Biochemist: What surface does this nanobody cover on its target, an AhpC/TSA family protein from Sphingomonadaceae?

The target is: MFGGHETHSCQSLLGWRQQAHIRVMIHAATLDVLADCEQTSPKWANLFQDVVDRLRHHGAGAKAPRVGERFPDFALPNEEGRYRTLYEMLGDGPVVLSFNRGGWCPYCRRELADWALHSSKLASLHARFVAVVPEVDGRLAILRDLLGGGAEVLCDVDHGVALRSGLAFRSDPELRRRYLECGLDLREIYGSDSWFLTVPATFAIDRSGIVRFAFVEPDFRLRADPGEVIAAFS

The starting binder is: QVQLVESGGGLVQPGGSLRLSCVDSRSIISVSLVNWYRQAPGKERELVAALDSGDDAYYADSVKGRFTISRDNAKNTVYLQMRDLKPEDTAVYYCNLFYWKDYGLDPWGQGTQVTVSS

Computed backbone of the complex, before any changes:
């Protein structure tokens, strides 16, 4: 039971997946809408380019840790609501740390699937993939299932860690409207009215907390190559 | 309810081939990230192949070059073509869809058993 304000928890009720199975009725017009909202058409590309240009102009990501620097510690809850710290996890081995937007984003789903496909390689290095994702209400458990049991998925509560790392921005009204037209209400997905979005970033962090690889790219459609990230541990 | 049905498994000799199928009653495979997982006895379920809505395919190193993921949008069917099968490929194989609006809401299906006997 939560207080009198609209507060969402990263540790949503376990049973919602069992209660909220949604059958999507697909008609020709509905499929056309779904295809348009895959976020890959030229209209989306133009909108995204405007966002990327503004992010570059304002130096988005410039404050993020760089190769050779120590990554600052943080504490975030996992899908069960149990808090985990970065340095606690580093005690068990190197970490690949990924800040991303969540499972609603097709670019993030592709990245996370690719990391899931590298799980055996990471295990051979005693390394762990850790995703930092601002989604609430049980969505972390879905992403953990995609990634597999060797990975960690942590809720970036109110984008707090992304903001401190220089990896967040507030979306503009046109982007919000376009997402809402597709049925993507980030206020619901993130449990906040802020309309922050994460600038996706990937870091390879050794056991001592030193960044060995950093990929910080304002164009959120671009992602680090897992092979290059893993190679930074050698 | 179960909206994905896997089939095409069976018993094969090492070096053999099988083609797995996954039929989606919702007809949304064209706008989904399509995944094949497998689970061997006593092991965790692992992702082996994924195909995004732009038809870029991704594979685990253990199956790269031997497995091919594809889809036929007209038949609402996803395929996993497995070649040069090895005993370590023995597992129950599952498909799953992740699409932008309601990703990951489906329960796991029954899967289809693949057994590679020496």
């Amino acid at each position: 039971m939560f207080g009198g304000h609209e507060t969402h928890s990263c540790q949503s009720l376990l049973g919602w997946r069992q209660q909220a199975h949604i059958r999507v009725m697909i008609h020709a017009a509905t499929l056309d809408v779904l295809a348009d909202c895959e976020q890959t058409s030229p209209k989306w590309a133009n909108l995204f380019q405007d966002v990327v240009d503004r992010l570059r102009h304002h130096g988005a990501g410039a404050k993020a840790p760089r190769v050779g620097e120590r990554f600052p510690d943080f504490a975030l809850p996992n899908e069960e609501g149990r808090y985990r710290t970065l340095y606690e996890m580093l005690g068990d081995g190197p970490v690949v740390l990924s800040f991303n937007r969540g499972g609603w984003c097709p670019y993030c789903r592709r990245e996370l699937a690719d990391w899931a496909l590298h799980s055996s390689k990471l295990a051979s290095l005693h390394a762990r993939f850790v995703a930092v994702v601002p989604e609430v209400d049980g969505r972390l458990a879905i992403l953990r299932d995609l990634l597999g049991g060797g990975a960690e998925v942590l809720c970036d509560v109110d984008h707090g860690v992304a903001l401190r790392s220089g990896l967040a921005f507030r979306s503009d009204p046109e982007l919000r409207r376009r997402y809402l037209e597709c049925g993507l209400d980030l206020r619901e997905i993130y449990g906040s009215d802020s309309w922050f979005l994460t600038v996706p970033a990937t870091f390879a962090i050794d056991r001592s907390g030193i960044v060995r690889f950093a990929f910080v790219e304002p164009d959120f459609r671009l992602r680090a190559d897992p092979g290059e990230v893993i190679a930074a541990f050698s | 309810q179960v909206q994905l049905v896997e089939s095409g498994g069976g018993l094969v000799q090492p070096g053999g081939s099988l083609r797995l199928s996954c039929v989606d009653s919702r007809s949304i495979i064209s706008v989904s990230l399509v995944n094949w997982y497998r689970q061997a006895p006593g092991k965790e379920r692992e992702l082996v192949a994924a195909l995004d809505s732009g038809d870029d395919a991704y594979y685990a190193d253990s199956v790269k070059g031997r497995f091919t993921i594809s889809r036929d949008n007209a038949k609402n069917t996803v395929y996993l073509q497995m070649r040069d099968l090895k005993p370590e490929d023995t597992a129950v194989y599952y498909c799953n869809l992740f699409y932008w609006k309601d990703y990951g809401l489906d329960p796991w299906g029954q899967g289809t058993q693949v057994t590679v006997s020496s």

Structural biologist: A largely helical one, mixing hydrophobic residues such as Leu34, Ile142 and Leu146 with charged Arg109, Arg110 and Asp114. All structures and outcomes here are computed, not measured. Numbering is sequential along each chain, without an antibody scheme.

Biochemist: Is predicted binding preserved, improved or reduced following Phe98Trp in CDR3?

Structural biologist: Improved. Both rings touch target Arg109 and Leu146, but tryptophan trades target Ile142 for Leu112 and Leu143, probably filling this hydrophobic patch better. Binder Arg45 and Trp108 also gain polar contacts with target Asp145. This becomes the working design.

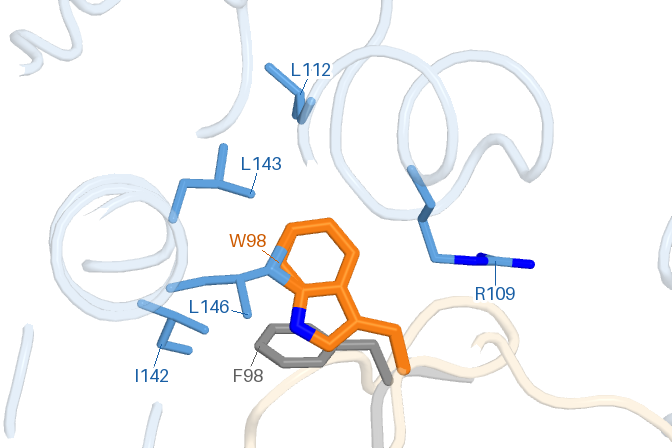
Phe98Trp, old side chain gray and new orange, with target residues including Arg109, Leu112 and Leu146 in blue. In every panel, a dashed line is a polar contact in that particular model; some don't hold up in repeat predictions, and the text doesn't count them.

Biochemist: Is Gly104Ile in CDR3 expected to enhance or reduce affinity?

Structural biologist: Expected to reduce it greatly. Glycine only grazes target Ile142, and the mutant cannot be placed reliably. The loop may need glycine's small size or backbone freedom, so it stays.

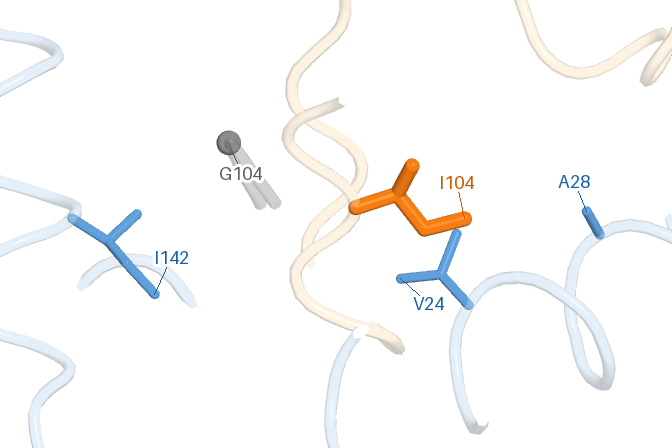
Gly104Ile laid onto the earlier pose, near target Val24, Ala28 and Ile142.

Biochemist: Might Lys101Arg in CDR3 make this a weaker binder?

Structural biologist: Yes, weaker, by prediction. Lys101 hydrogen-bonds with target Arg139 and Gly183 and rests against Leu184, whereas arginine merely brushes target Cys182. Its broader tip may fit this loop arrangement poorly, and the edit is dropped.

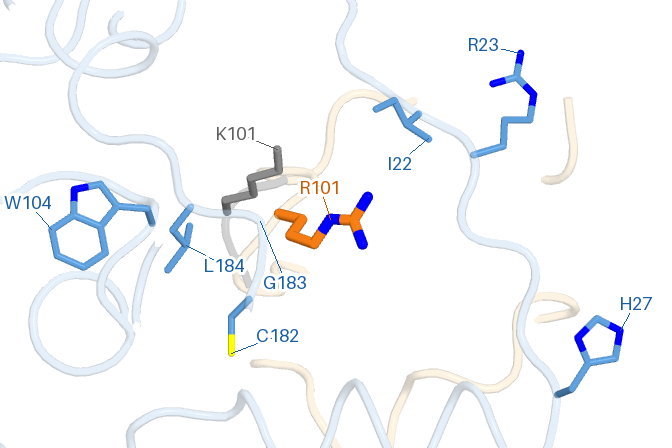
Lys101Arg near target Cys182, Gly183 and Leu184.

Biochemist: Predict the consequence of Asp56Trp in CDR2 for target engagement.

Structural biologist: Probably much weaker engagement. Aspartate hardly reaches target Arg110, yet with tryptophan no dependable binding arrangement emerges. That faint contact doesn't explain the drop. The working design stands.

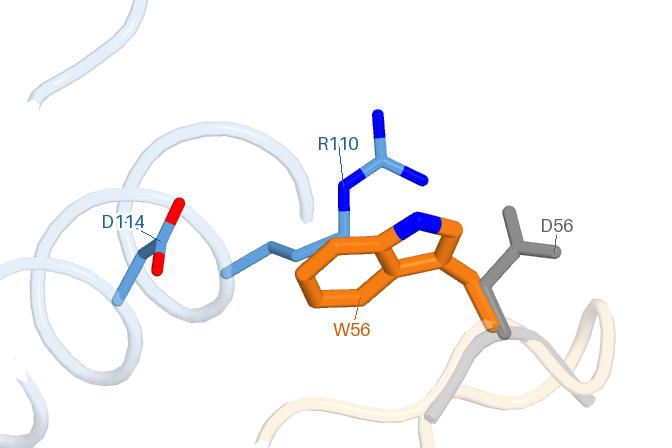
Asp56Trp laid onto the earlier pose, beside target Arg110 and Asp114.

Biochemist: How should Asp52Glu in CDR2 rank against the working design?

Structural biologist: Far below it in predicted binding. Aspartate forms a salt bridge with target Arg110, while the mutant finds no convincing placement. Glutamate keeps the charge but is longer, suggesting that geometry matters. Aspartate stays.

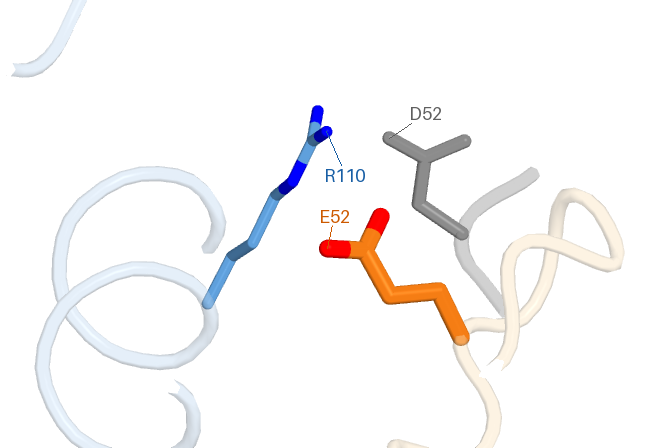
Asp52Glu beside target Arg110.

Biochemist: True or false: Asp56Glu, Tyr58Arg and Tyr99Asp together would boost affinity.

Structural biologist: True, predicted affinity rises. The binder shifts, and its CDR2 position 58 swaps contact with target Arg110 for a salt bridge to Asp114. Binder Asp99 replaces tyrosine's glancing contacts with a backbone hydrogen bond to target Arg109, while binder Glu56 makes no lasting contact. The new charge pair plausibly helps, though it isn't isolated. All three edits carry forward.

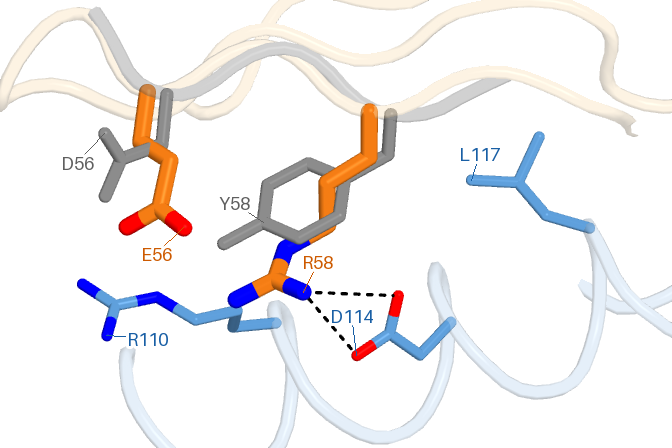
Tyr58Arg and Asp56Glu near target Arg110, Asp114 and Leu117.

Biochemist: Do Ser30Leu, Asp52Asn and Pro107Tyr preserve, improve or reduce binding?

Structural biologist: They sharply reduce predicted binding and are discarded. The binder sits differently: its position 52 leaves target Arg110 for Leu146, its Tyr107 reaches target Leu31, and its Leu30 holds nothing steadily. Neutralizing the aspartate may release an anchor.

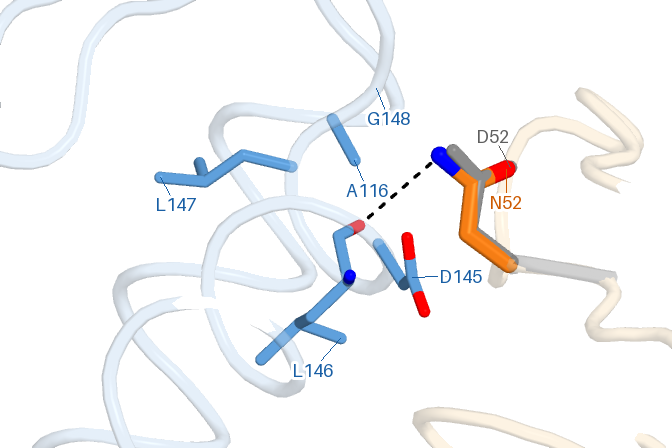
Asp52Asn near target Asp145 and Leu146, with the old binder laid onto the new pose.

Biochemist: Is the reversion Asp99Tyr expected to enhance or reduce affinity?

Structural biologist: Expected to do neither. The pose shifts, and the backbone hydrogen bond to target Arg109 gives way to a light touch. Aspartate stays, but seems unnecessary for the earlier gain.

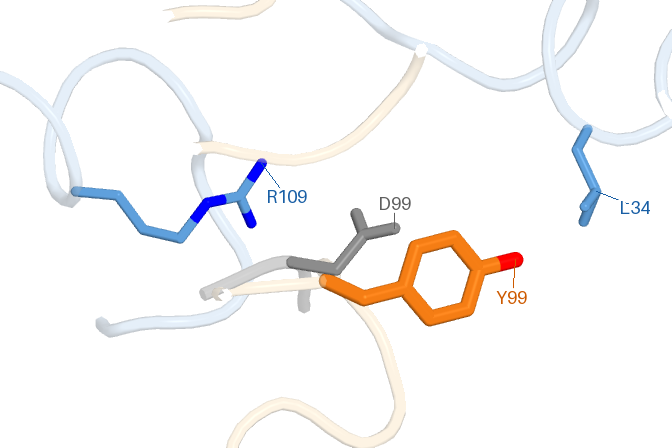
Asp99Tyr near target Leu34 and Arg109.

Biochemist: I wonder whether Asp52Asn, Asn96Tyr and Trp98Tyr make a weaker binder.

Structural biologist: Yes, a much weaker one is predicted. Binder position 52 loses its salt bridge to target Arg110, and the smaller ring at 98 keeps target Leu146 but loses Arg109 and Leu143. Binder Tyr96 finds no stable partner. Either loss could matter, and none of the edits is kept.

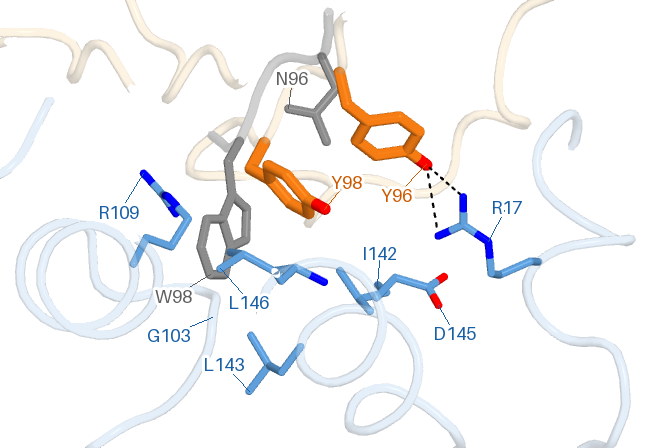
Trp98Tyr and Asn96Tyr near target Arg109, Leu143 and Leu146.

Biochemist: What do you predict for engagement with Leu33Met, Arg58His and Trp100Tyr?

Structural biologist: Probably far weaker engagement. Histidine hydrogen-bonds to target Arg110 and Asp114 but, being mostly neutral, lacks arginine's salt bridge. Binder position 33 moves from target Arg109 to Ala113, and position 100 from target Leu184 to Trp104. The causes can't be separated, and the working design stands.

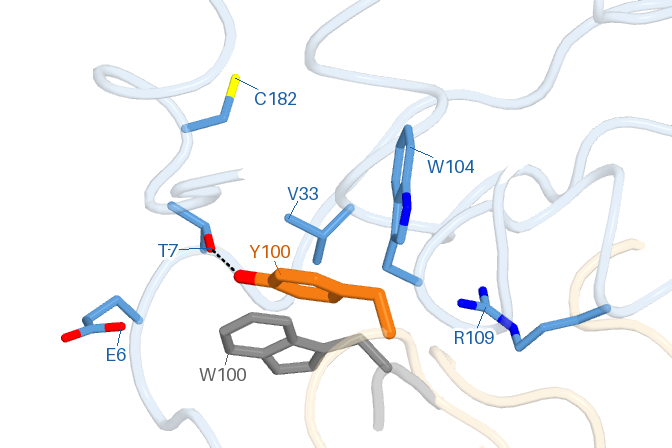
Trp100Tyr near target Trp104 and Cys182, with the old binder laid onto the new pose.

Biochemist: Where should the mutant with Asp52Leu, Asp102Ser and Leu105Arg rank?

Structural biologist: Below the working design in predicted binding, so it is set aside. Leucine still touches target Arg110 but cannot pair with its charge. Serine gives up target Ile26, and arginine reaches target Ile142 but lies near Arg139, which may repel it.

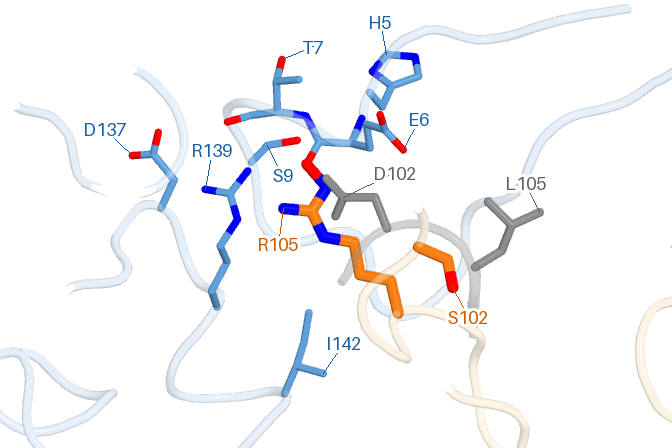
Leu105Arg and Asp102Ser with target Arg139 and Ile142, the old binder laid onto the new pose.

Biochemist: True or false: Glu56Trp, Asp99Tyr and Lys101Arg would raise affinity.

Structural biologist: True, computed affinity goes up. Unlike glutamate, tryptophan lies against target Arg110 and Asp114. Tyrosine trades the hydrogen bond to target Arg109 for contact with Ile26, and arginine skims target Leu34 and Cys182. Binder Trp56 and Arg101 each hurt earlier, so their effects apparently depend on the surrounding sequence. This becomes the working design.

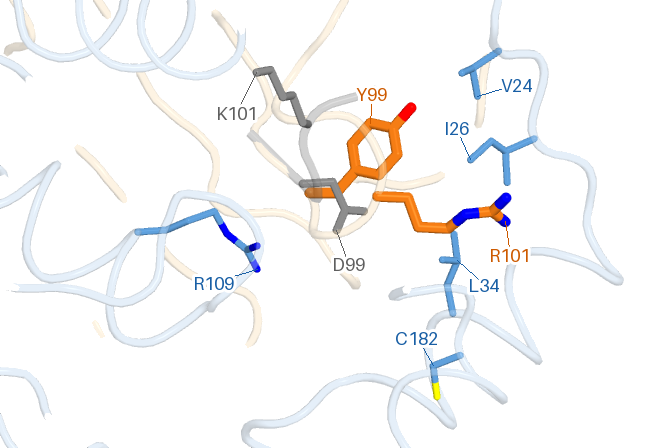
Lys101Arg and Asp99Tyr near target Ile26, Leu34 and Cys182, with the old binder laid onto the new pose.

Biochemist: Is binding preserved, improved or reduced after Asp52Tyr, Asp102Ala and Leu105Asn?

Structural biologist: Greatly reduced, in the prediction. Tyrosine hydrogen-bonds with target Arg110 and Asp114 but forfeits the salt bridge. Alanine loses target Val24, and polar asparagine loses leucine's contacts with target Trp16 and Ile142. The new bonds seemingly can't compensate, so nothing carries forward.

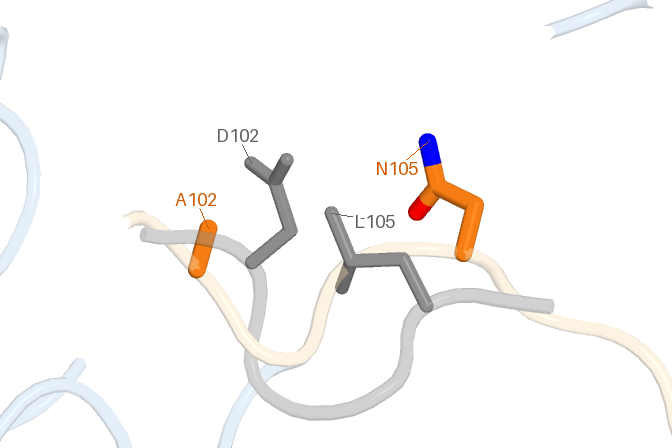
Leu105Asn and Asp102Ala, the old binder laid onto the new pose, with no target residue close enough to draw.

Biochemist: Should Ser30Phe, Tyr99Glu and Trp100Tyr enhance or reduce affinity?

Structural biologist: Neither is expected. In CDR1, phenylalanine covers target Leu31, Leu34 and Ala35, where serine only grazes Leu31. However, glutamate scarcely reaches target Ile26, and binder Tyr100 exchanges target Leu34, Cys37 and Cys182 for Trp104. Gains and losses may cancel. The working design is unchanged.

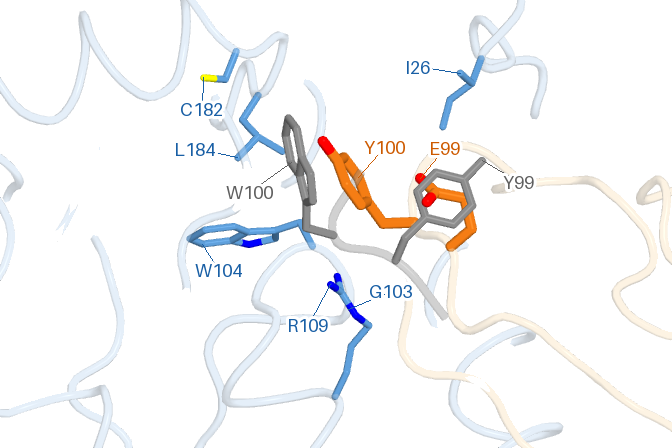
Trp100Tyr and Tyr99Glu near target Ile26, Trp104 and Leu184, with the old binder laid onto the new pose.

Biochemist: Predict how Ile28Ser, Trp98Thr and Tyr103Val affect engagement.

Structural biologist: It probably becomes much weaker. Threonine only skims the patch that tryptophan fills. Valine meets target Gly138 but loses tyrosine's hydrogen bond to target Glu135 and its packing against Gly103, Arg139 and Ile142. Serine loses only marginal contacts. Shrinking both aromatics likely leaves gaps, and the mutant is dropped.

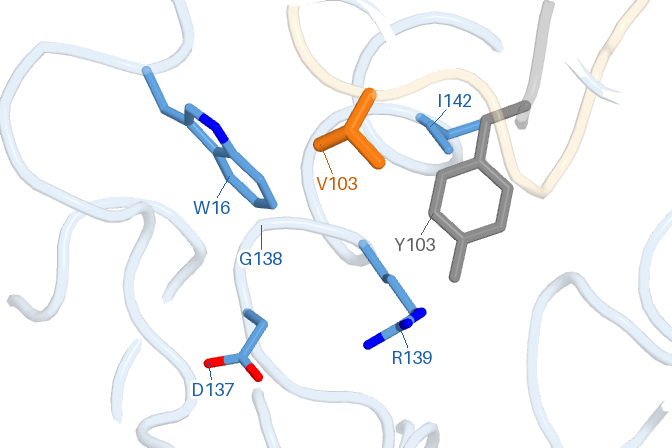
Tyr103Val near target Gly138, Arg139 and Ile142, with the old binder laid onto the new pose.

Biochemist: How should the mutant with Arg26Met, Leu33Pro and Ser53Trp rank?

Structural biologist: Far below the working design in modelled binding. Proline loses leucine's contact with target Arg109 and may distort CDR1. Tryptophan meets target Pro106 as the binder shifts, where serine brushes Glu38 and Thr40. Binder position 26 has no steady partner either way. These edits are left out.

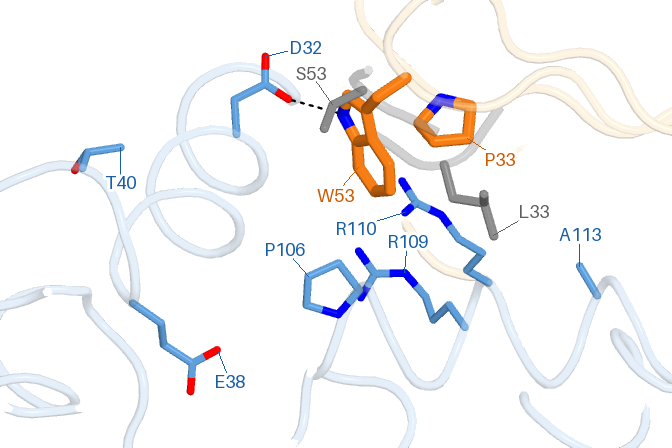
Ser53Trp and Leu33Pro near target Glu38, Pro106 and Arg109.

Biochemist: Which design is best overall?

Structural biologist: The one carrying Asp56Trp, Tyr58Arg, Phe98Trp and Lys101Arg, with Tyr99 restored. Its predicted binding is far better than the starting design's, and its interface is modelled with confidence.

Its sequence is: QVQLVESGGGLVQPGGSLRLSCVDSRSIISVSLVNWYRQAPGKERELVAALDSGDWARYADSVKGRFTISRDNAKNTVYLQMRDLKPEDTAVYYCNLWYWRDYGLDPWGQGTQVTVSS

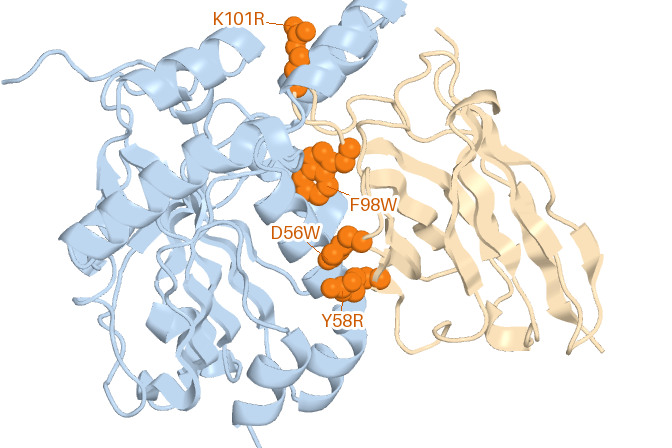
The final complex, target pale blue and binder pale orange, with side chains that differ from the start as orange spheres.

Biochemist: So what does this target want from a binder?

Structural biologist: The predictions favor large aromatics in CDR3: Trp98 against target Arg109, Leu112 and Leu146, and Tyr103 bonding to target Glu135. Binder Trp100 covers the patch around target Leu184, though tyrosine is tolerated there in one combination, and binder position 99 is permissive. In CDR2 they favor complementary charges, Asp52 for target Arg110 and Arg58 for target Asp114, with binder Trp56 alongside only in the later sequence context.

They disfavor replacing binder Asp52, even with glutamate, and putting isoleucine at binder position 104. Less certainly, since those edits come in groups, they disfavor shrinking the binder's Trp98 or Tyr103, replacing its Leu33, or making its Leu105 polar or charged.